# Side-chain substitutions in a nanobody against a DUF493 protein

A protein surface that mixes hydrophobic side chains with charged and polar groups poses two problems at once. A binder must cover the greasy parts closely, and it must replace the hydrogen bonds that polar groups lose when water is displaced. Here the surface belonged to a DUF493 domain-containing protein from Bdellovibrionota, and the binder was a nanobody (VHH).

Target sequence: MDNQQVQQFIDLLEQTYQWPDYYEFKFIIKIDDKFLVLDKLEGFLVTEIPSKQGNYIAVHARKLIKNTQEVVDVYQTMSTIKGIISL

Starting nanobody sequence: QVQLQESGGGLVQAGGSLRLSCAASGNISSFNAMGWYRQAPGKERELVASINRAGITDYADSVKGRFTISRDNAKNTVYLQMNSLKPEDTAVYYCAALDISWDSGEDTFDDLKYYWGQGTQVTVSS

Predicted structure:
């Protein structure tokens, strides 16, 4: 991640949220690979939304977040998954 | 009407660098993500790099450490910096903008709906 882009995101989060608060992460991956995502979301409230054509799955993960860095950390962890699209 | 215009492709020797640009006619911050895909002859189009609204980037394994995606919201442009190019990187590179339309209640979505540029050829000679 570009440091300037991460700082812009941090600034937006601080303007939008008053921590602690719930944050919902959204990820998309090919359906055959969904457990790469699900295995990293222990402790989240997870909703799975398959695509109409059945090729992809959207994973919505909600958790009580204590601060902005926790959000950034989740995105960074999830970005290690091959083929993931972070929304 | 979203239009994506790519530039920066061309012929380069192995080990060289190119920078692709994608200018959008719409506000790029309105898309869920933007990115670059590539397609070599006889192969499926594959994700090269993506960047979402938060600035979170994802890369194909084959380009990690060599390619960098970035965006400039003020210029309404997404870039792909391509370093240490290899002949295997030869392909048509497409800029893409992802707009996901959820059904009411978010019960499902279409497969990934992309707006695409026309593509720009990158050729890496050995």
């Amino acid at each position: 991640m570009d440091n300037q882009q991460v700082q812009q995101f941090i600034d937006l989060l601080e303007q939008t949220y008053q921590w602690p608060d719930y944050y919902e992460f959204k990820f998309i991956i090919k359906i055959d690979d969904k457990f790469l995502v699900l295995d990293k979301l222990e402790g989240f409230l997870v909703t799975e939304i398959p695509s109409k054509q059945g090729n992809y799955i959207a994973v919505h993960a909600r958790k009580l977040i204590k601060n902005t860095q926790e959000v950034v950390d989740v995105y960074q962890t999830m970005s290690t998954i091959k083929g993931i699209i972070s929304l | 009407q979203v239009q994506l215009q790519e530039s920066g492709g061309g012929l380069v020797q192995a080990g060289g660098s190119l920078r692709l640009s994608c200018a959008a006619s719409g506000n790029i911050s309105s898309f869920n993500a933007m990115g670059w895909y590539r397609q070599a002859p006889g192969k499926e189009r594959e994700l090269v790099a993506s960047i979402n609204r938060a600035g979170i980037t994802d890369y194909a394994d084959s380009v990690k450490g060599r390619f960098t995606i970035s965006r400039d919201n003020a210029k309404n442009t997404v870039y792909l910096q391509m370093n240490s190019l290899k002949p295997e990187d030869t392909a048509v590179y497409y800029c893409a903008a992802l707009d996901i339309s959820w059904d009411s209640g978010e019960d499902t979505f279409d497969d990934l709906k992309y707006y695409w540029g026309q593509g720009t050829q990158v050729t890496v000679s050995s």

All structures and binding effects described here came from computation, not measurement. Residues were numbered sequentially along each chain, without an antibody numbering scheme. Each variant was compared with the baseline, the best design up to that point.

## Positions across the three binding loops

D58K, in CDR2, rendered the nanobody about as sticky toward the target as before in the prediction. The starting design had no reliable binding geometry, and the new lysine only grazed target I81, G83 and I84. Reversing the charge brought no evident benefit, and D58 stayed.

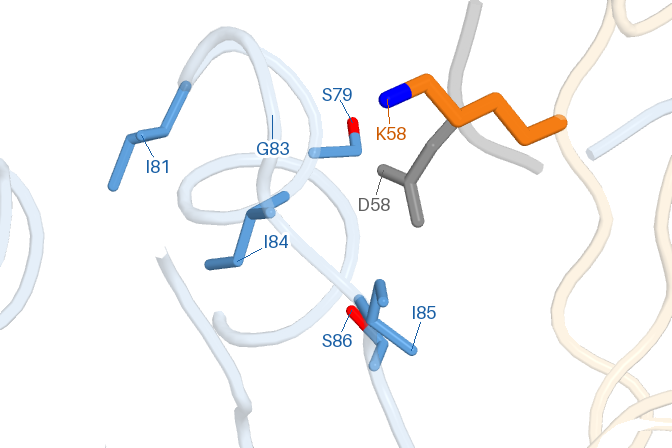
D58K near target I81, G83 and I84, with the old side chain in gray, the new one in orange and target residues in blue. In every panel, a dashed line is a polar contact in that particular model; the text goes by what most predictions agree on, which may be fewer bonds.

N32L, in CDR1, left the nanobody a weaker predicted binder and was dropped. Neither version could be placed on the target with confidence, so contacts offered no explanation.

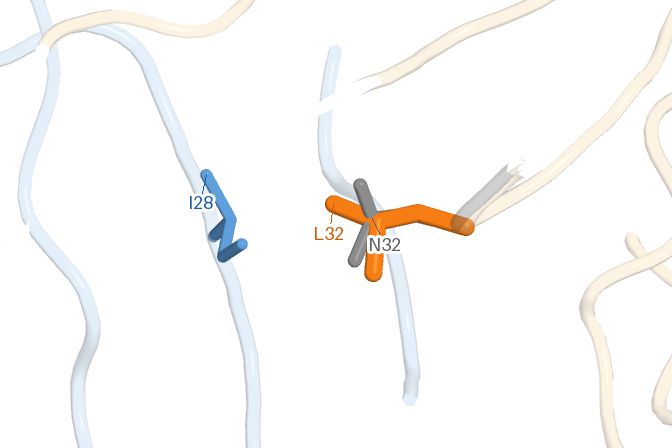
N32L near target I28, with the old binder overlaid on the new pose.

D107N, in CDR3, raised predicted binding and entered the baseline. The previously uncertain complex now had a defined pose, in which N107 brushed target I49. Removing a negative charge beside a hydrophobic residue may have made this position easier to shield from water.

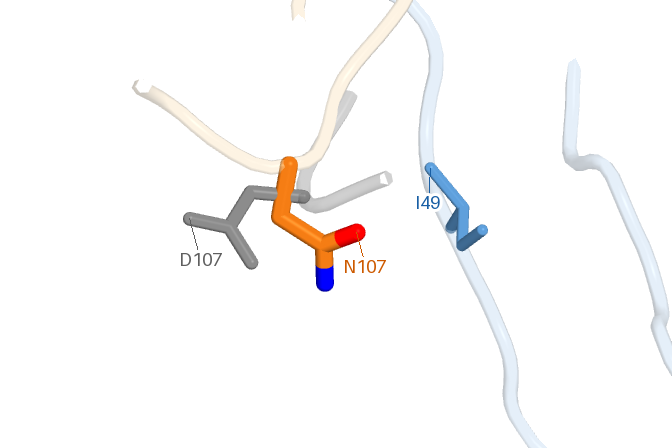
D107N beside target I49.

I56V, in CDR2, made the modelled nanobody stickier and was carried forward. Valine packed against the target's helical residues F9 and Y75, as isoleucine had, while binder Y59 gained a hydrogen bond to target Q5. Trimming one carbon perhaps let the loop settle closer without giving up hydrophobic contact.

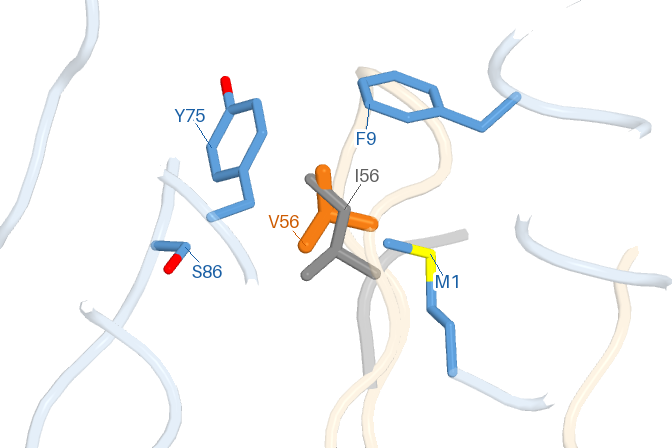
I56V with target M1, F9, Y75 and S86.

## The target's strands and C-terminal tail

L112F, in CDR3, gave a weaker predicted binder and was set aside. Leucine lay against target I28 and Y56, and phenylalanine kept both contacts while also reaching target I85. Touching more of the target did not help, possibly because the rigid ring fitted the space less well.

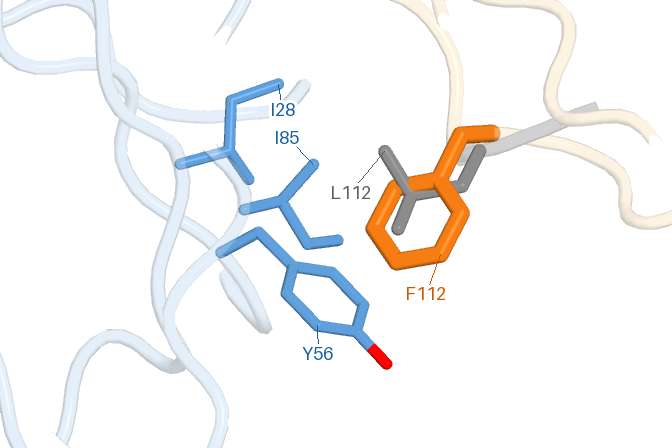
L112F with target I28, Y56 and I85.

F109L, also in CDR3, lowered computed binding, so F109 was retained. The phenylalanine had nestled among target I28, I49, P50, S51, Y56, I57 and A58, with a main-chain hydrogen bond to the backbone of target K52. Leucine kept only the A58 contact, and the pose shifted.

In the shifted pose, binder R53 met target L12, and binder A54 met target F9 and Y75. However, binder V56 left target F9, and binder Y59 and framework residue I69 lost their hydrogen bonds to target Q5. The ring therefore seemed to help position distant parts of the interface.

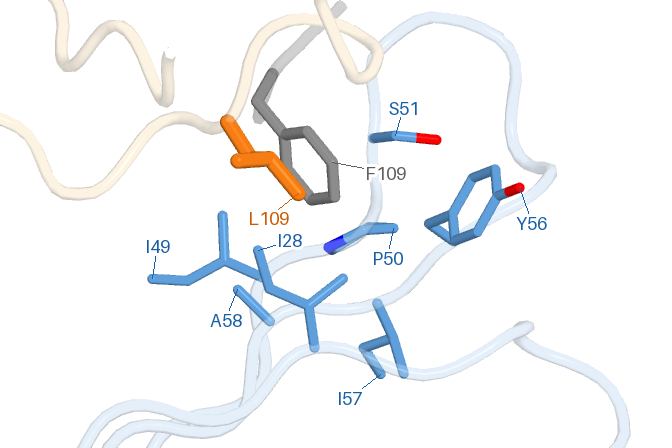
F109L among target I28, I49, P50, S51, Y56, I57 and A58.

N52L, in CDR2, was predicted to render the nanobody less sticky and was not kept. Asparagine had rested on target S86 and L87 and hydrogen-bonded to their backbone, whereas leucine, whose side chain cannot form such bonds, merely skimmed S86. Binder V56 also lost its packing, and binder Y59 its bond to target Q5. New contacts from binder W102, D110 and D111 to target H60, Q53 and N55, respectively, apparently did not compensate.

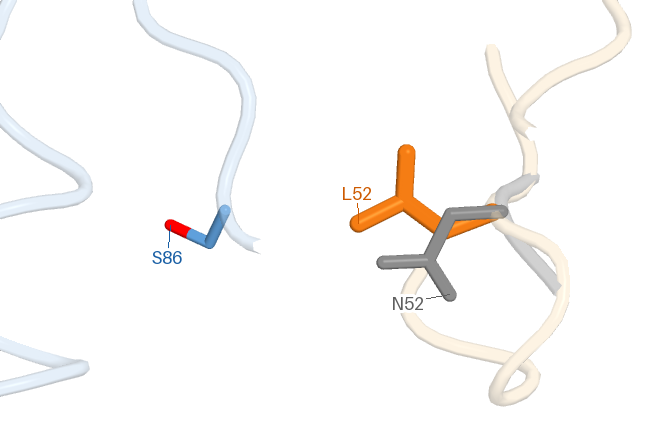
N52L near target S86, with the old binder overlaid on the new pose.

N32D left the nanobody a stronger predicted binder and joined the baseline. This CDR1 position made only marginal contact with target L87 before and after, and binder W102 lost its packing against that residue. The contacts did not explain the gain, although the earlier leucine result was consistent with a preference for polarity here.

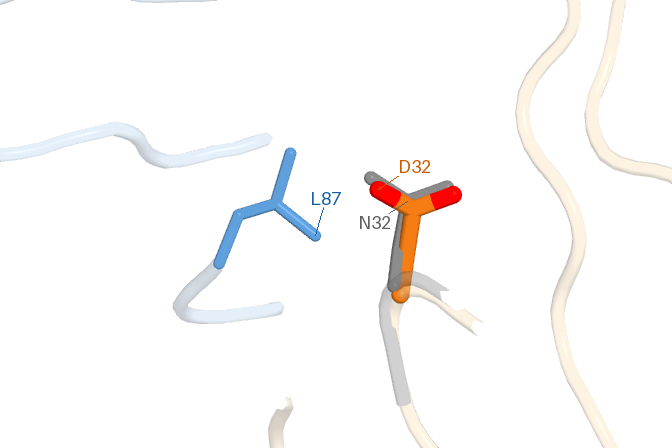
N32D beside target L87.

I100A, in CDR3, sharply lowered predicted binding and was rejected. Isoleucine had bridged target I28 on a strand and L87 at the C-terminus; with alanine, the binder could no longer be placed reliably. A lone methyl group was probably too small to span these hydrophobic residues.

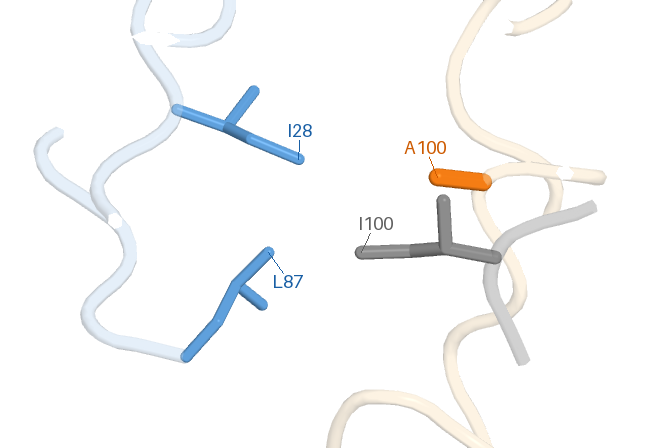
I100A with target I28 and L87.

## The helical face and the CDR3 contact surface

A54I, in CDR2, rendered the nanobody stickier in the calculation and was adopted. Alanine had scarcely reached target F9 and L12, while isoleucine packed against F9. The larger side chain plausibly covered more of that aromatic ring, outweighing the loss of contact between binder W102 and target I49.

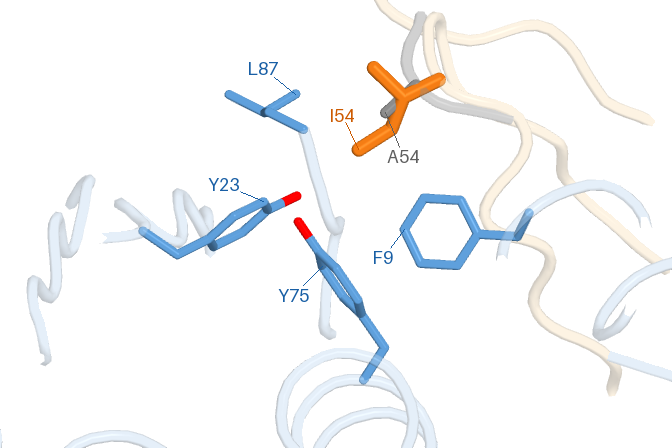
A54I with target F9, Y23, Y75 and L87.

N107F produced a weaker predicted binder, so asparagine remained at this CDR3 position. Both residues made only glancing contact with target I49, although binder W102 regained its packing there. Taken with D107N, this suggested an edge position that suited a neutral polar group and offered a large ring little burial.

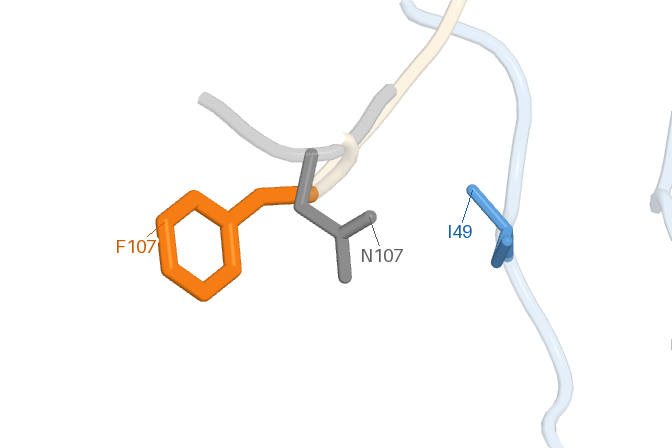
N107F beside target I49.

L112V, in CDR3, reduced modelled binding and was discarded. Valine kept target Y56 but exchanged I28 for I85. Nearby, binder T108 lost its hydrogen bond to target K52, and binder D111 lost those to target S51 and Q53. In return, binder D110 gained a backbone bond to K52, and binder W102 met target I49. With both a larger and a smaller replacement disfavored, leucine's length and shape appeared to matter.

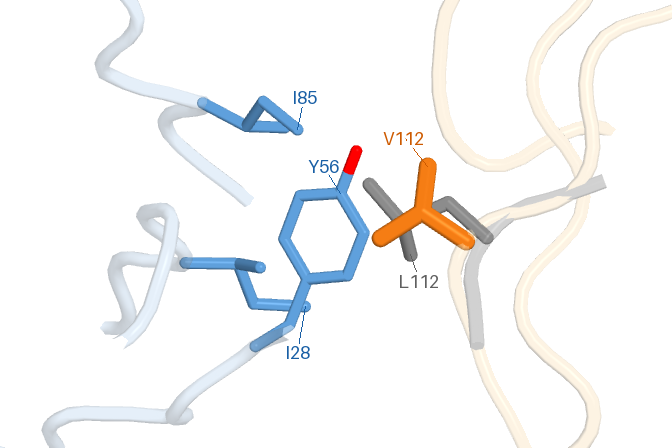
L112V with target I28, Y56 and I85.

T108D, in CDR3, made the nanobody far less sticky in the prediction and was not retained. Threonine had hydrogen-bonded to the backbone of target P50 and K52. Aspartate still lay against K52 but made neither bond, and the backbone bond between binder D111 and target Q53 also disappeared. Unlike a hydroxyl, a carboxylate cannot donate a hydrogen bond, which probably mattered more than any attraction to the lysine.

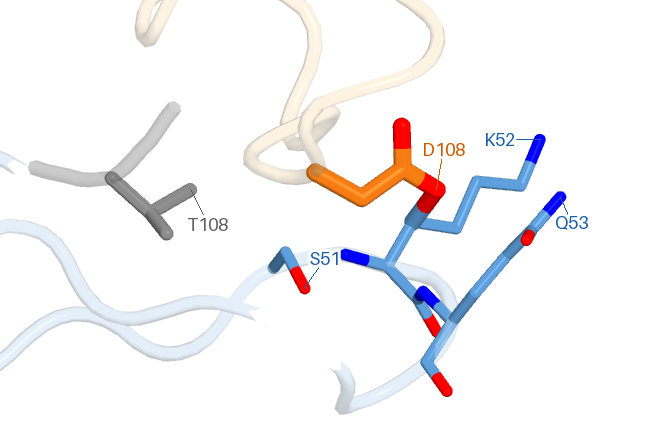
T108D near target S51, K52 and Q53, with the old binder overlaid on the new pose.

## The surfaces around target I84, A58 and K52

D58I, in CDR2, left the design a stronger predicted binder and became part of the baseline. Aspartate had lightly touched target S79 and I84, whereas isoleucine packed against I84. Because lysine had made little difference on the starting design, hydrophobic fit seemed a better explanation than removal of the negative charge alone.

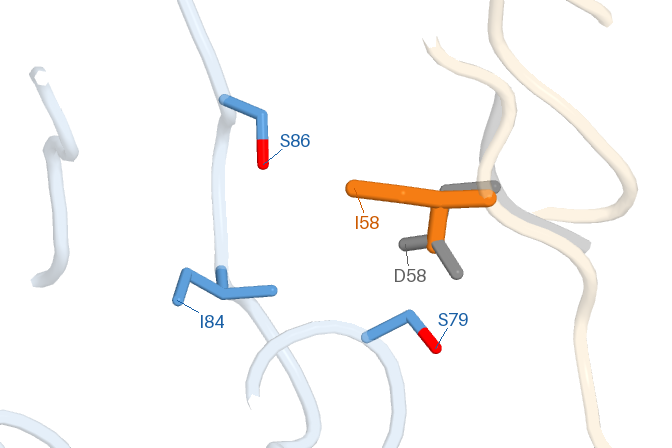
D58I with target S79, I84 and S86.

W102M, in CDR3, greatly lowered computed binding, and tryptophan stayed. The indole had rested on target A58; methionine lay against target I49 instead, while binder L112 gained contact with target I85. A thin, flexible chain may have been a poor replacement for a broad ring, though the contacts alone did not account for so large a drop.

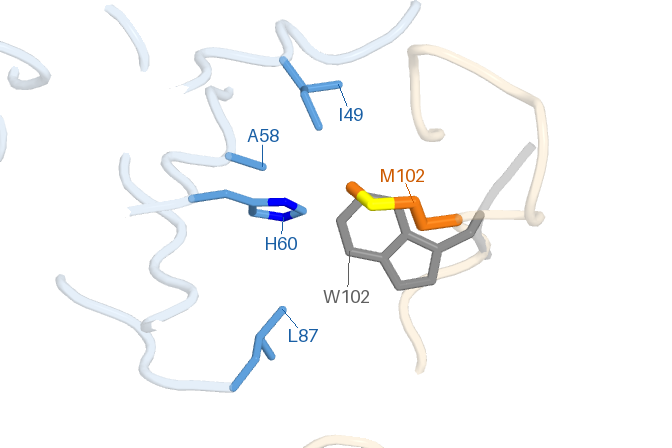
W102M with target I49, A58, H60 and L87.

D103R, in CDR3, rendered the modelled nanobody neither clearly more nor less sticky, and the baseline was unchanged. Aspartate had formed a salt bridge with target K52, while arginine found no persistent partner. The bridge may have contributed little overall, as is common when water competes for both charges.

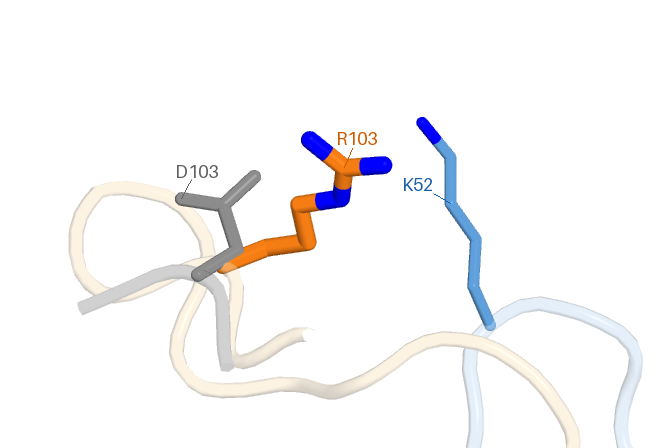
D103R near target K52.

I58F, in CDR2, left the nanobody a weaker predicted binder and was dropped. Phenylalanine lay against target S79 instead of I84. Trading a hydrophobic partner for a small polar one supported the inference that this position benefited from its fit against I84.

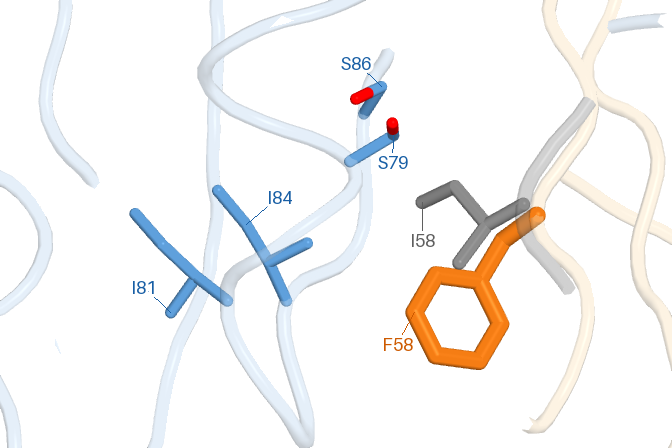
I58F with target S79, I81, I84 and S86.

F109V, in CDR3, steeply lowered predicted binding and was rejected. Valine made backbone hydrogen bonds with target P50 and K52, but of the ring's broad packing only the contact with target S51 survived. Binder D103 lost its salt bridge, and binder T108 its bonds to the target backbone. As with leucine, a smaller aliphatic residue seemed unable to fill the site.

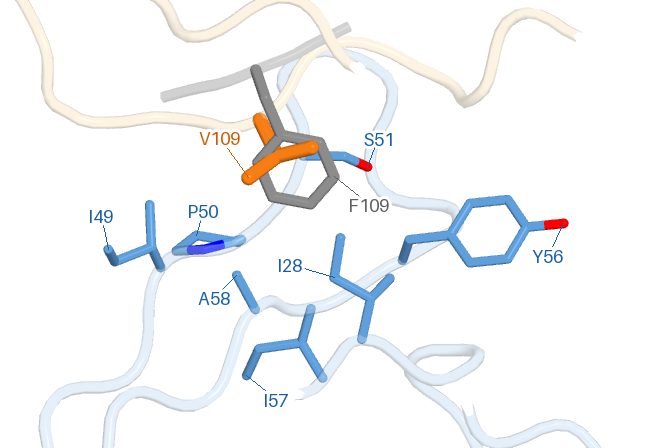
F109V among target I28, I49, P50, S51, Y56, I57 and A58.

## The assembled interface

The best design combined N32D, A54I, I56V, D58I and D107N. It was predicted to bind far better than the starting nanobody, and its interface was modelled with confidence.

Final nanobody sequence: QVQLQESGGGLVQAGGSLRLSCAASGNISSFDAMGWYRQAPGKERELVASINRIGVTIYADSVKGRFTISRDNAKNTVYLQMNSLKPEDTAVYYCAALDISWDSGENTFDDLKYYWGQGTQVTVSS

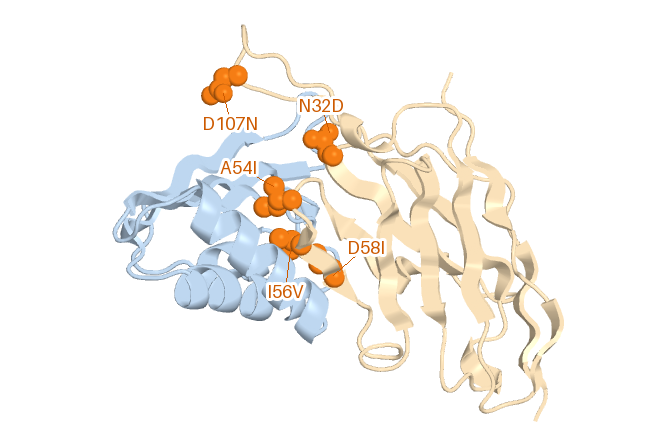
The final complex, with the target in pale blue, the binder in pale orange and side chains that differ from the start as orange spheres.

On the target's strands and tail, the predictions favored a hydrophobic CDR3 core. This meant aromatic rings at binder F109 and W102, isoleucine at position 100 spanning target I28 and L87, and leucine at 112 against target I28 and Y56. In CDR2 they favored branched aliphatic residues, with binder I54 on target F9, binder V56 on target F9 and Y75, and binder I58 on target I84.

Where side chains met the target's backbone, the predictions favored the hydrogen-bond donors at binder N52 and T108. At the margins they preferred aspartate at binder position 32 and asparagine at 107, and were largely indifferent to charge reversal at 103. They argued against shrinking the CDR3 core, replacing those donors, or placing phenylalanine at binder positions 58, 107 or 112.